Student: The target is a K Homology domain-containing protein from Mesangiospermae, possibly just one domain of it: MYRGSQPAIITSTTVEVVVPRSLVPIIHGEDGACLKQIRQFSDAKITITEPKPGSAETVIIISGTPEQTHAAQSLIQAFVMSERESA

The starting binder is a nanobody, numbered sequentially along its chain: QVQLQESGGGLVAAGGSLRLSCAASGNVLIILRAGWYRQAPGKERELVASIRRSGRTNYADSVKGRFTISRDNAKNTVYLAMASLKPEDTAVYYCAAEVIYRDSSTGRITISYDYWGQGTQVTVSS

A model of the two together, with the target as the first chain:
């Protein structure tokens, strides 16, 4: 049983996901609405980094428990896949 | 468990209007994309209209200008407003959706693909 005088140390991991810059608008969504939902549903900390000049890619930094980071990655993939333009 | 429930079908005279609804239930967090399909007797099911989470829509050529797909994210509901109906629009209309839901048995966030409603009949009399 953990003593109440010390905060629990929760195992956290950080995952970096490299994505094409063109996907950032889909992941972010209008006024950040998609990103807010991804954070809310996964309970993960998510940062979309500013891409380096001239880079076609950007890095998304995801932190949390392994379950939280996996949920965030799955949600990002689902949002991207669902927004692909149909032929 | 996710369920899609269509409603709003019925009998209408040519030139008339109907509004179909498709409500998603079962701990659905978000509808990622949804579509209305229809199947007339002896024919294959065909896409009528689709809508993305972003609101982007796509329509079959046969219904453009007459049908409008829309969504209410707060109600997890997708609509098909059908106007200027023709006898050739007679079919069973099905809702299909890709959803994100929380599985009550595992507590995990799950993506459901290829989930369909039971269909609602639309009959347009000449």

How does it sit?

Tutor: All structures and binding effects here are computed predictions, not experimental findings. The binder's CDR1 and CDR3 loops lay hydrophobic side chains against the target's helices, around Phe41, Leu75, Ala78 and Phe79. CDR2 adds hydrogen bonds, notably to target Gln37 and Glu83, and a salt bridge to Glu85.

Student: Binder Arg108 grazes target Glu67 and His70. What affinity change is expected from Arg108 to Ser?

Tutor: None to speak of. Serine makes no lasting contact, so the arginine probably contributes little here. The starting design stays.

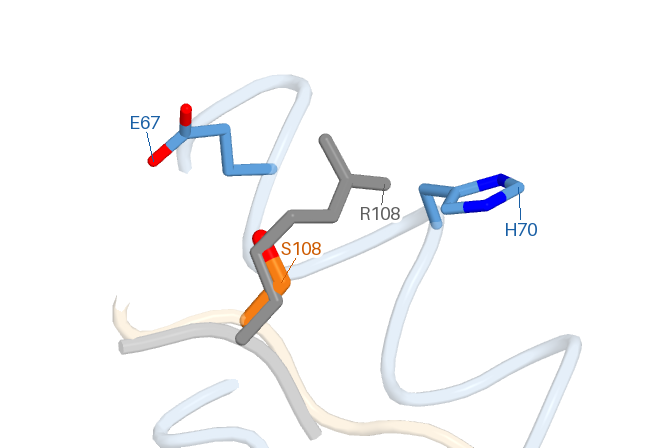
Arg108 to Ser, with the old side chain gray, the new one orange, and target Glu67 and His70 blue. In every panel, a dashed line is a polar contact in that particular model; the discussion ignores those that don't recur across predictions.

Student: Binder Ile30 touches target Gln37 and Phe41, while Arg53 meets target Cys34, Gln37, Phe79 and Glu83. Binder Arg33 and Arg102 only brush the surface. Are Ile30 to Ser, Arg33 to His, Arg53 to Leu and Arg102 to Leu tolerated together?

Tutor: No, predicted affinity is lost. No reliable pose emerges, though removing Ile30's packing and Arg53's polar side chain is a plausible cause.

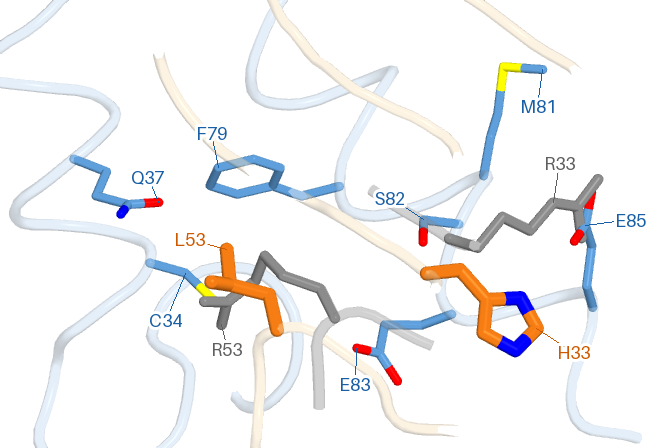
Arg53 to Leu and Arg33 to His, with target Gln37, Phe79, Ser82 and Glu83.

Student: Do Ile30 to Met, at that same contact, and Asn58 to Tyr, outside the interface, make a stronger binder?

Tutor: No, it is predicted to be equivalent. Met30 rests on target Phe41 and Phe79, Tyr58 stays clear, and polar links to target Arg84 and Glu85 disappear. Neither substitution is kept.

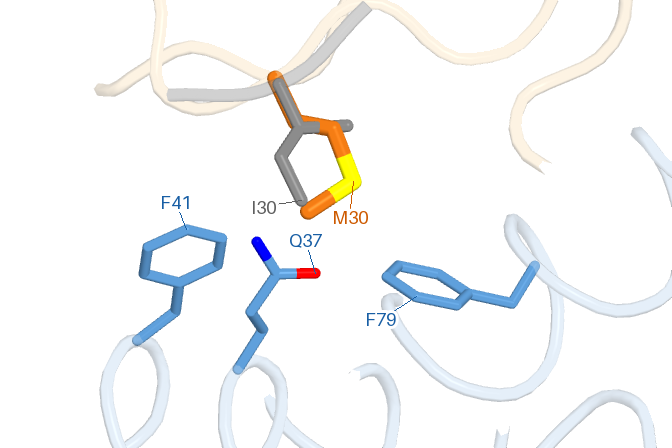
Ile30 to Met, with target Gln37, Phe41 and Phe79.

Student: Binder Arg52 and Ser54 hydrogen-bond around target Glu83, and Ile109 lies against target Phe41 and Leu75. Would Arg52 to Thr, Ser54 to Leu, Ile109 to Val and the peripheral Arg108 to Met raise or lower binding?

Tutor: Neither, by prediction, so none is kept. Thr52 and the Leu54 backbone hydrogen-bond to target Glu83, perhaps preserving that anchor. Val109 retains both partners, and Met108 touches target Glu67.

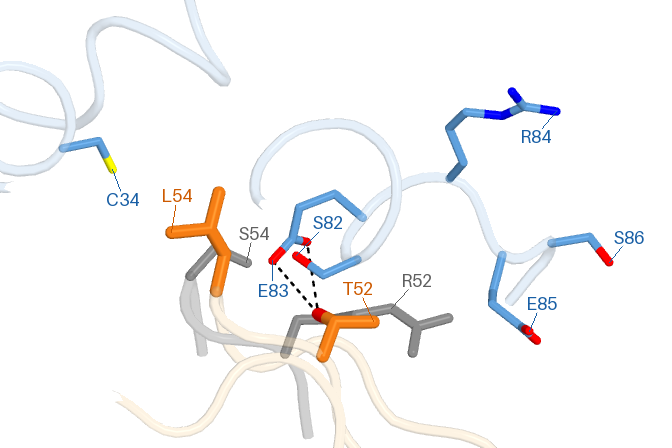
Arg52 to Thr and Ser54 to Leu, with target Ser82, Glu83 and Arg84.

Student: With Ile109 to Val alone, does the binder hold on as well as before?

Tutor: Yes, just as well in the model. The shorter valine keeps target Leu75 but loses Phe41, suggesting that contact is dispensable. The start remains the best design so far.

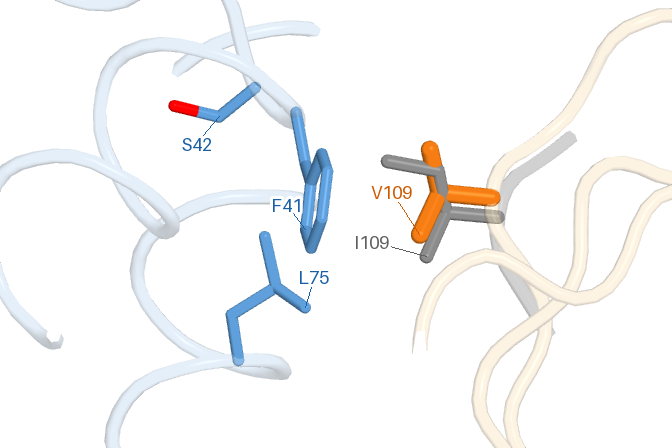
Ile109 to Val, with target Phe41 and Leu75.

Student: Binder Asn58 has no stable partner. What is expected from Asn58 to Leu?

Tutor: No real affinity change, and it is not adopted. Leucine also finds no partner, probably because this position lies off the binding surface.

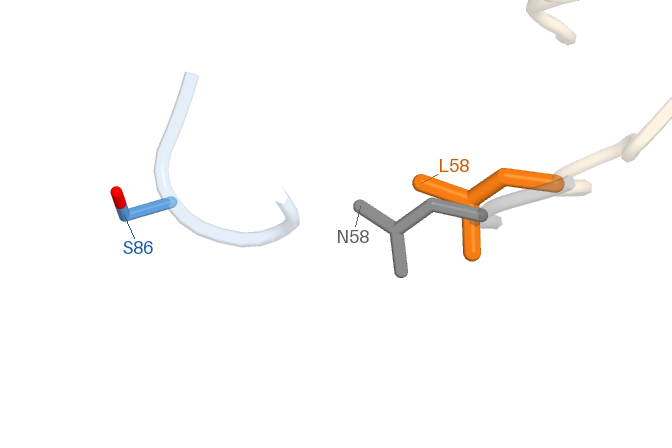
Asn58 to Leu, with target Ser86.

Student: Binder Leu32 sits against target Phe79 and Ser82, and Ser54 bonds to target Glu83. Are Leu32 to Ser and Ser54 to Asn tolerated?

Tutor: No, computed affinity falls, and the pose is uncertain. A small polar serine probably covers the target's aromatic ring poorly, but either substitution could be responsible.

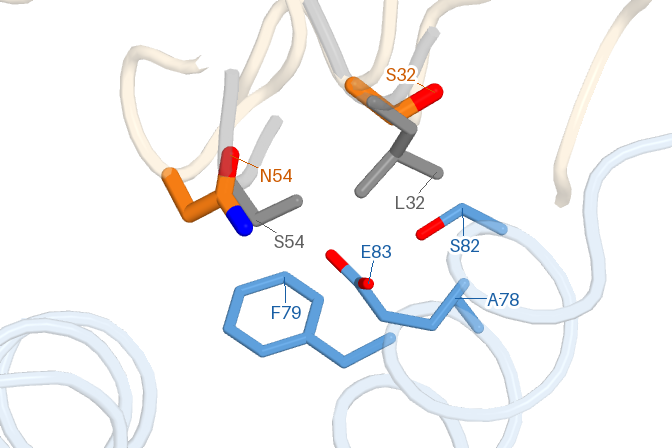
Leu32 to Ser and Ser54 to Asn, with target Phe79, Ser82 and Glu83.

Student: Glu98, in the binder's CDR3, makes no consistent contact. Is the Glu98 to Met variant a stronger binder?

Tutor: Yes, it is predicted to be stronger and becomes the best design so far. Met98 nestles against target Ala78 and Ser82, while binder Leu32 gains target Ala78 and binder Tyr113 gains target Met81. A flexible nonpolar chain likely suits this helix face better than a charge, which is costly to bury.

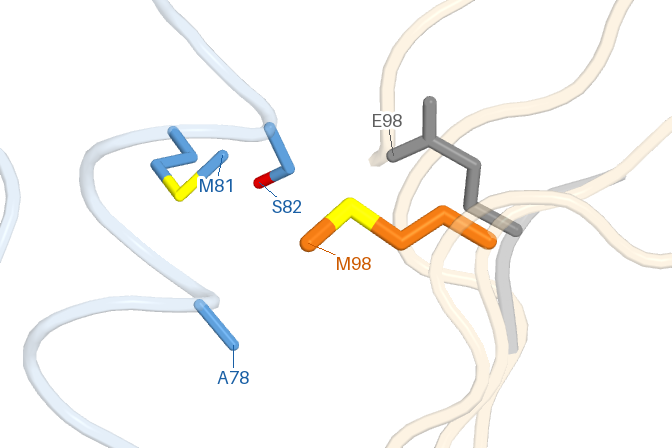
Glu98 to Met, with target Ala78, Met81 and Ser82.

Student: Binder Tyr113 now touches target Met81. Would Tyr113 to Asp be expected to raise or lower binding?

Tutor: Lower it, most likely. Aspartate makes no lasting contact, and binder Met98 loses target Ala78 and Ser82. The ring may support that neighbouring packing.

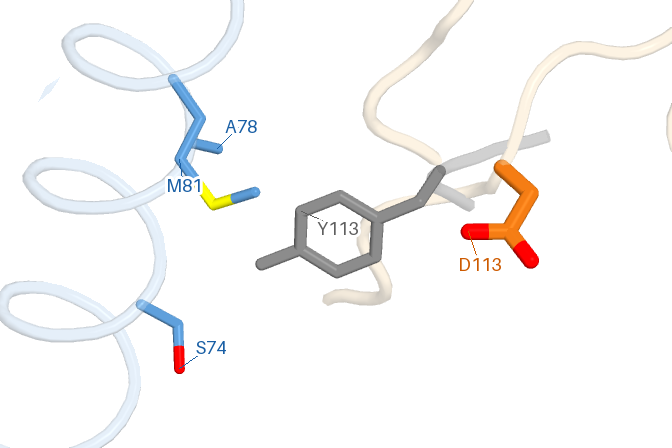
Tyr113 to Asp, with target Ala78 and Met81.

Student: Binder Arg56 bonds to target Glu83 and Glu85, and Met98 covers target Ala78 and Ser82. With Arg56 to Trp and Met98 to Phe, does it hold as well?

Tutor: No, it is predicted to hold less well. Phe98 keeps methionine's partners, whereas Trp56 loses contact. The missing salt bridge to target Glu85 may matter, though phenylalanine's bulk could too.

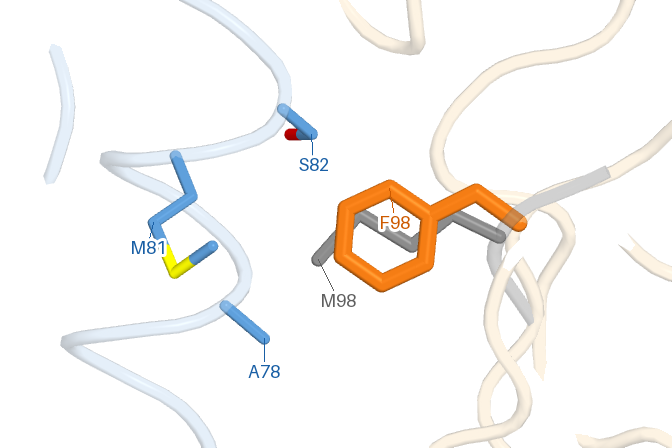
Met98 to Phe, with target Ala78, Met81 and Ser82.

Student: What is expected from Ser54 to Arg, Ile100 to Val, Ile109 to Val and Tyr113 to Val? On the target, the serine meets Glu83, both isoleucines Leu75, the first also Phe79, and the tyrosine Met81.

Tutor: A decrease in predicted affinity. Arg54 forms a salt bridge with target Glu83 and Val109 adds target Ala71, but Val100 loses target Phe79 and Val113 disengages. The lost packing may outweigh the gains.

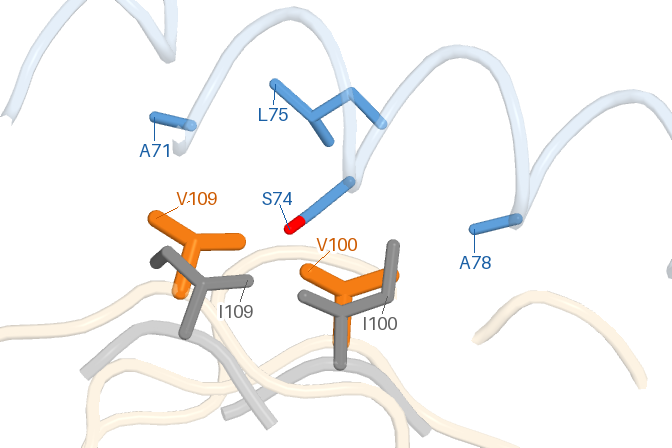
Ile109 to Val and Ile100 to Val, with target Ala71 and Leu75 and the old binder overlaid on the new pose.

Student: Binder Arg53 now leans on target Cys34 and Phe79, while Asp114 has no partner. Are Arg53 to Pro and Asp114 to Lys tolerated?

Tutor: Yes, and modelled affinity even improves, so both carry forward. Pro53 fits against target Phe79, Ser82 and Glu83, and Lys114 skims target Ala87. Binder Arg33 gains hydrogen bonds to the target backbone at Ser82 and Glu83, which may offset contacts lost in CDR3. Neither substitution can be credited alone.

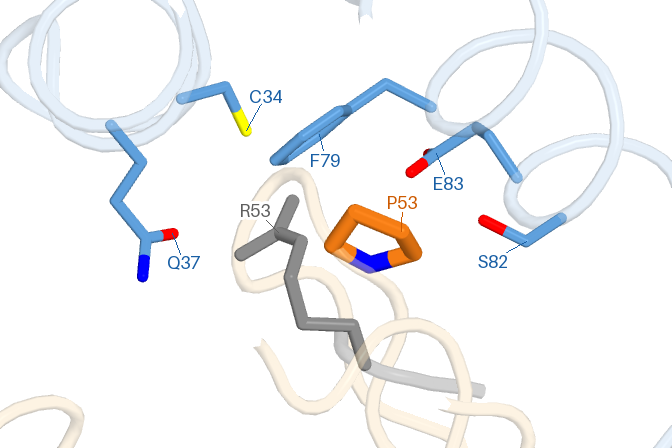
Arg53 to Pro, with target Cys34, Phe79, Ser82 and Glu83.

Student: Binder Arg52 bonds to the backbone of target Glu83, and Ile109 touches target Leu75. Do Arg52 to Pro and Ile109 to Val give a stronger binder?

Tutor: No, a weaker one by prediction. Pro52 touches target Glu83 but cannot donate a hydrogen bond, binder Ser54 loses its backbone bond there, and Val109 loses steady contact. A loosened CDR2 may contribute.

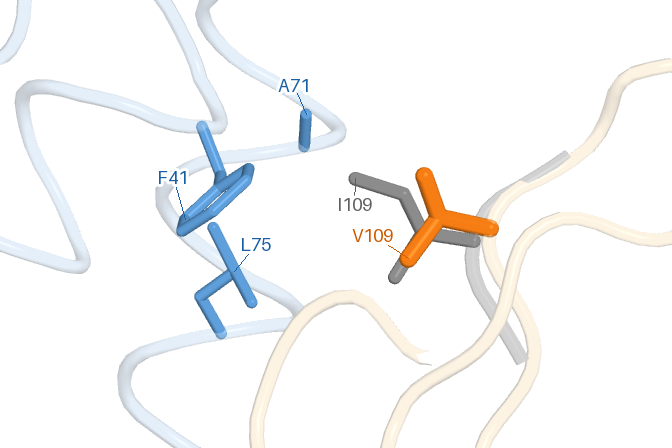
Ile109 to Val, with target Phe41, Ala71 and Leu75.

Student: Suppose Arg52 to Pro and Ile109 to Val come with Val28 to Asp, at a position without contacts, and Pro53 to Arg, beside target Phe79. Would expected binding rise or fall?

Tutor: Rise, most likely, making this the best design so far. The pose shifts: binder Asp28, Ile100 and Val109 meet target Phe41, and Arg53 hydrogen-bonds to target Gln37 and, through its backbone, Glu83. Since the first pair alone lowers predicted binding, Asp28, Arg53 or both seem to compensate, perhaps by avoiding consecutive rigid prolines.

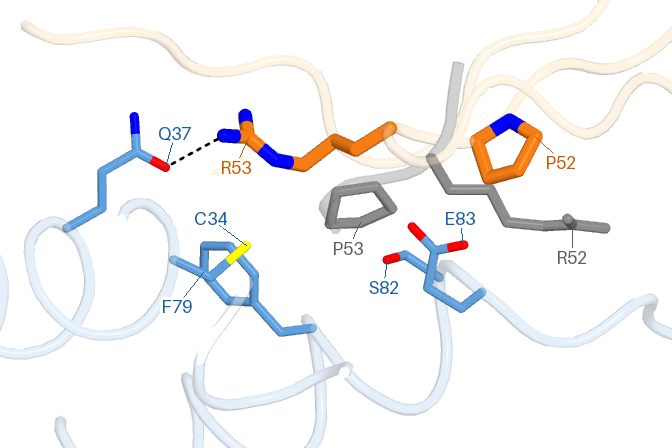
Pro53 to Arg and Arg52 to Pro, with target Gln37, Phe79 and Glu83.

Student: Binder Leu32 covers target Ala78, Phe79 and Ser82. Binder Arg33, Pro52 and Arg108 meet target Ser82, Glu83 and Glu67, respectively. Does it hold as well with Leu32 to Ser, Arg33 to Gly, Pro52 to Val and Arg108 to Tyr?

Tutor: No, far less well in the prediction, with no dependable pose. Removing central packing, a hydrogen bond and a salt bridge together could explain that.

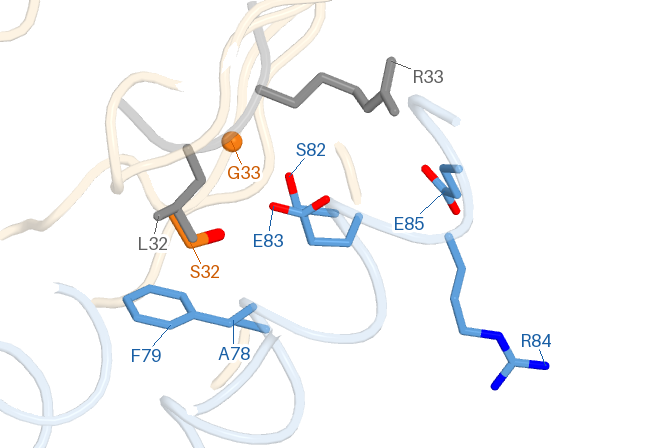
Leu32 to Ser and Arg33 to Gly, with target Ala78, Phe79 and Ser82.

Student: Binder Ile111 lies on target Ser74, Leu75 and Ala78. What is expected from Ile111 to Asp with Ile30 to Met, Ser54 to Asp and Tyr113 to Phe, which alter partners of target Phe41, Glu83 and Met81?

Tutor: A large decrease in predicted affinity. The binder shifts, and although Met30 packs more widely, Asp111 and Phe113 disengage. Asp54 leaves target Glu83 and lands near the similarly negative Glu30. Carboxylates probably suit neither the hydrophobic patch nor these acidic neighbours.

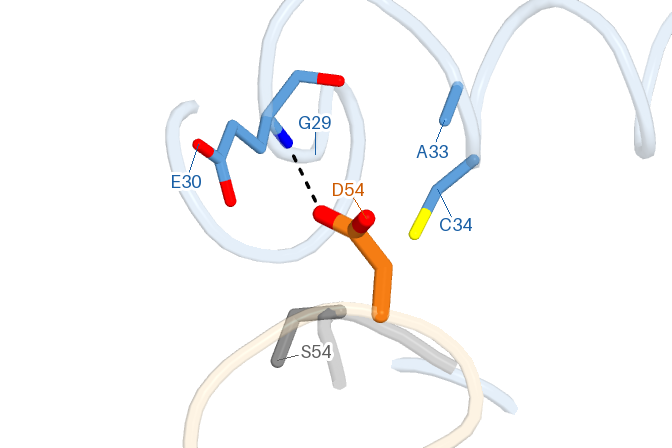
Ser54 to Asp, with target Gly29, Glu30 and Cys34 and the old binder overlaid on the new pose.

Student: At those same contacts with target Glu83 and Met81, are Ser54 to Ala and Tyr113 to Phe tolerated?

Tutor: No, computed affinity drops sharply. Ala54 keeps only its backbone bond, Phe113 still touches target Met81, and binder Val109 and Ile111 lose target Leu75. Serine's hydroxyl may matter more once binder position 52 cannot hydrogen-bond, but the two substitutions' effects cannot be separated.

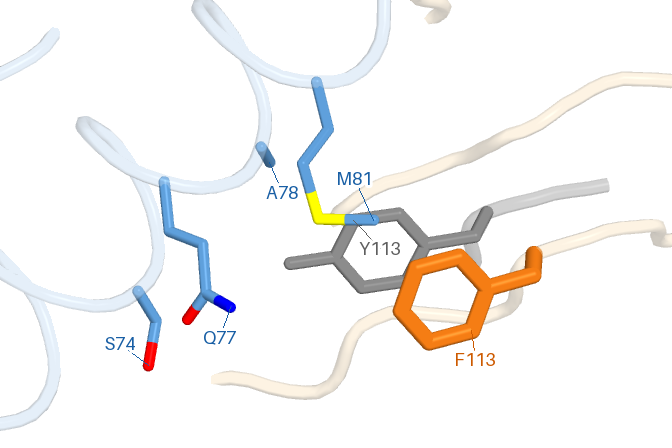
Tyr113 to Phe, with target Gln77, Ala78 and Met81.

Student: Binder Arg33 bonds to the backbone of target Ser82, and Pro52 rests on target Glu83. Do Arg33 to Lys and Pro52 to Arg strengthen binding?

Tutor: No, modelled binding is weaker. Lys33 trades target Ser82 for a salt bridge with Glu85, and Arg52 bonds to the target backbone, while binder Ile111 loses target Leu75. These contacts do not clearly explain the decline.

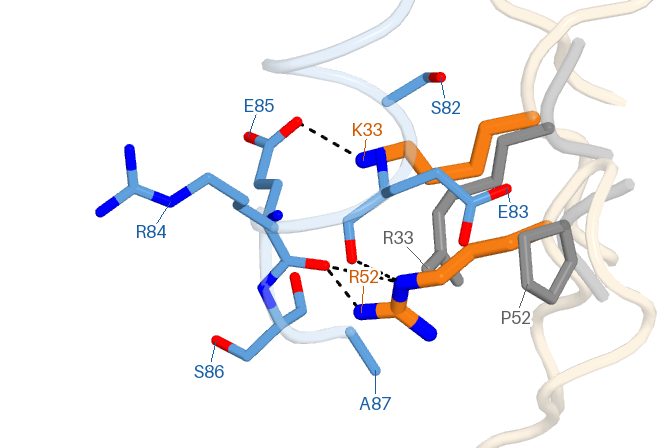
Arg33 to Lys and Pro52 to Arg, with target Ser82, Glu83 and Glu85.

Student: Which design is best overall?

Tutor: The one carrying Val28 to Asp, Arg52 to Pro, Glu98 to Met, Ile109 to Val and Asp114 to Lys. It is predicted to bind far better than the start, with moderate confidence in its interface: QVQLQESGGGLVAAGGSLRLSCAASGNDLIILRAGWYRQAPGKERELVASIPRSGRTNYADSVKGRFTISRDNAKNTVYLAMASLKPEDTAVYYCAAMVIYRDSSTGRVTISYKYWGQGTQVTVSS

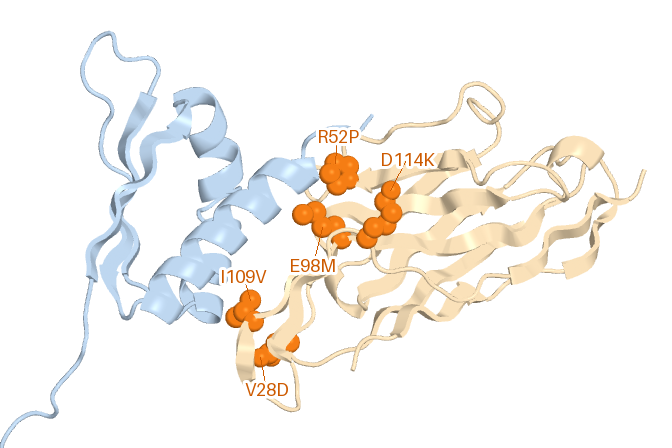
The final complex, with the target pale blue, the binder pale orange and side chains that differ from the start as orange spheres.

Student: What does this target want from a binder?

Tutor: The predictions favor nonpolar cover for target Phe41, Leu75, Ala78, Phe79 and Met81, supplied by binder Ile30, Leu32, Met98, Ile100, Val109, Ile111 and Tyr113. Methionine at 98 is the only gain traced to a single substitution.

Around that patch, they favor polar partners: binder Arg33 for the backbone of target Ser82, Arg53 for target Gln37, and Ser54 for target Glu83. Proline at binder position 52 or 53 appears in improved designs, but the design with both fares worse. Binder position 58 seems indifferent, as does 108 in the starting design.

They argue against aspartate at binder 113 and, less certainly because other substitutions accompany them, against serine at 32, aspartate at 54 or 111, and removing the hydroxyls at 54 and 113 together.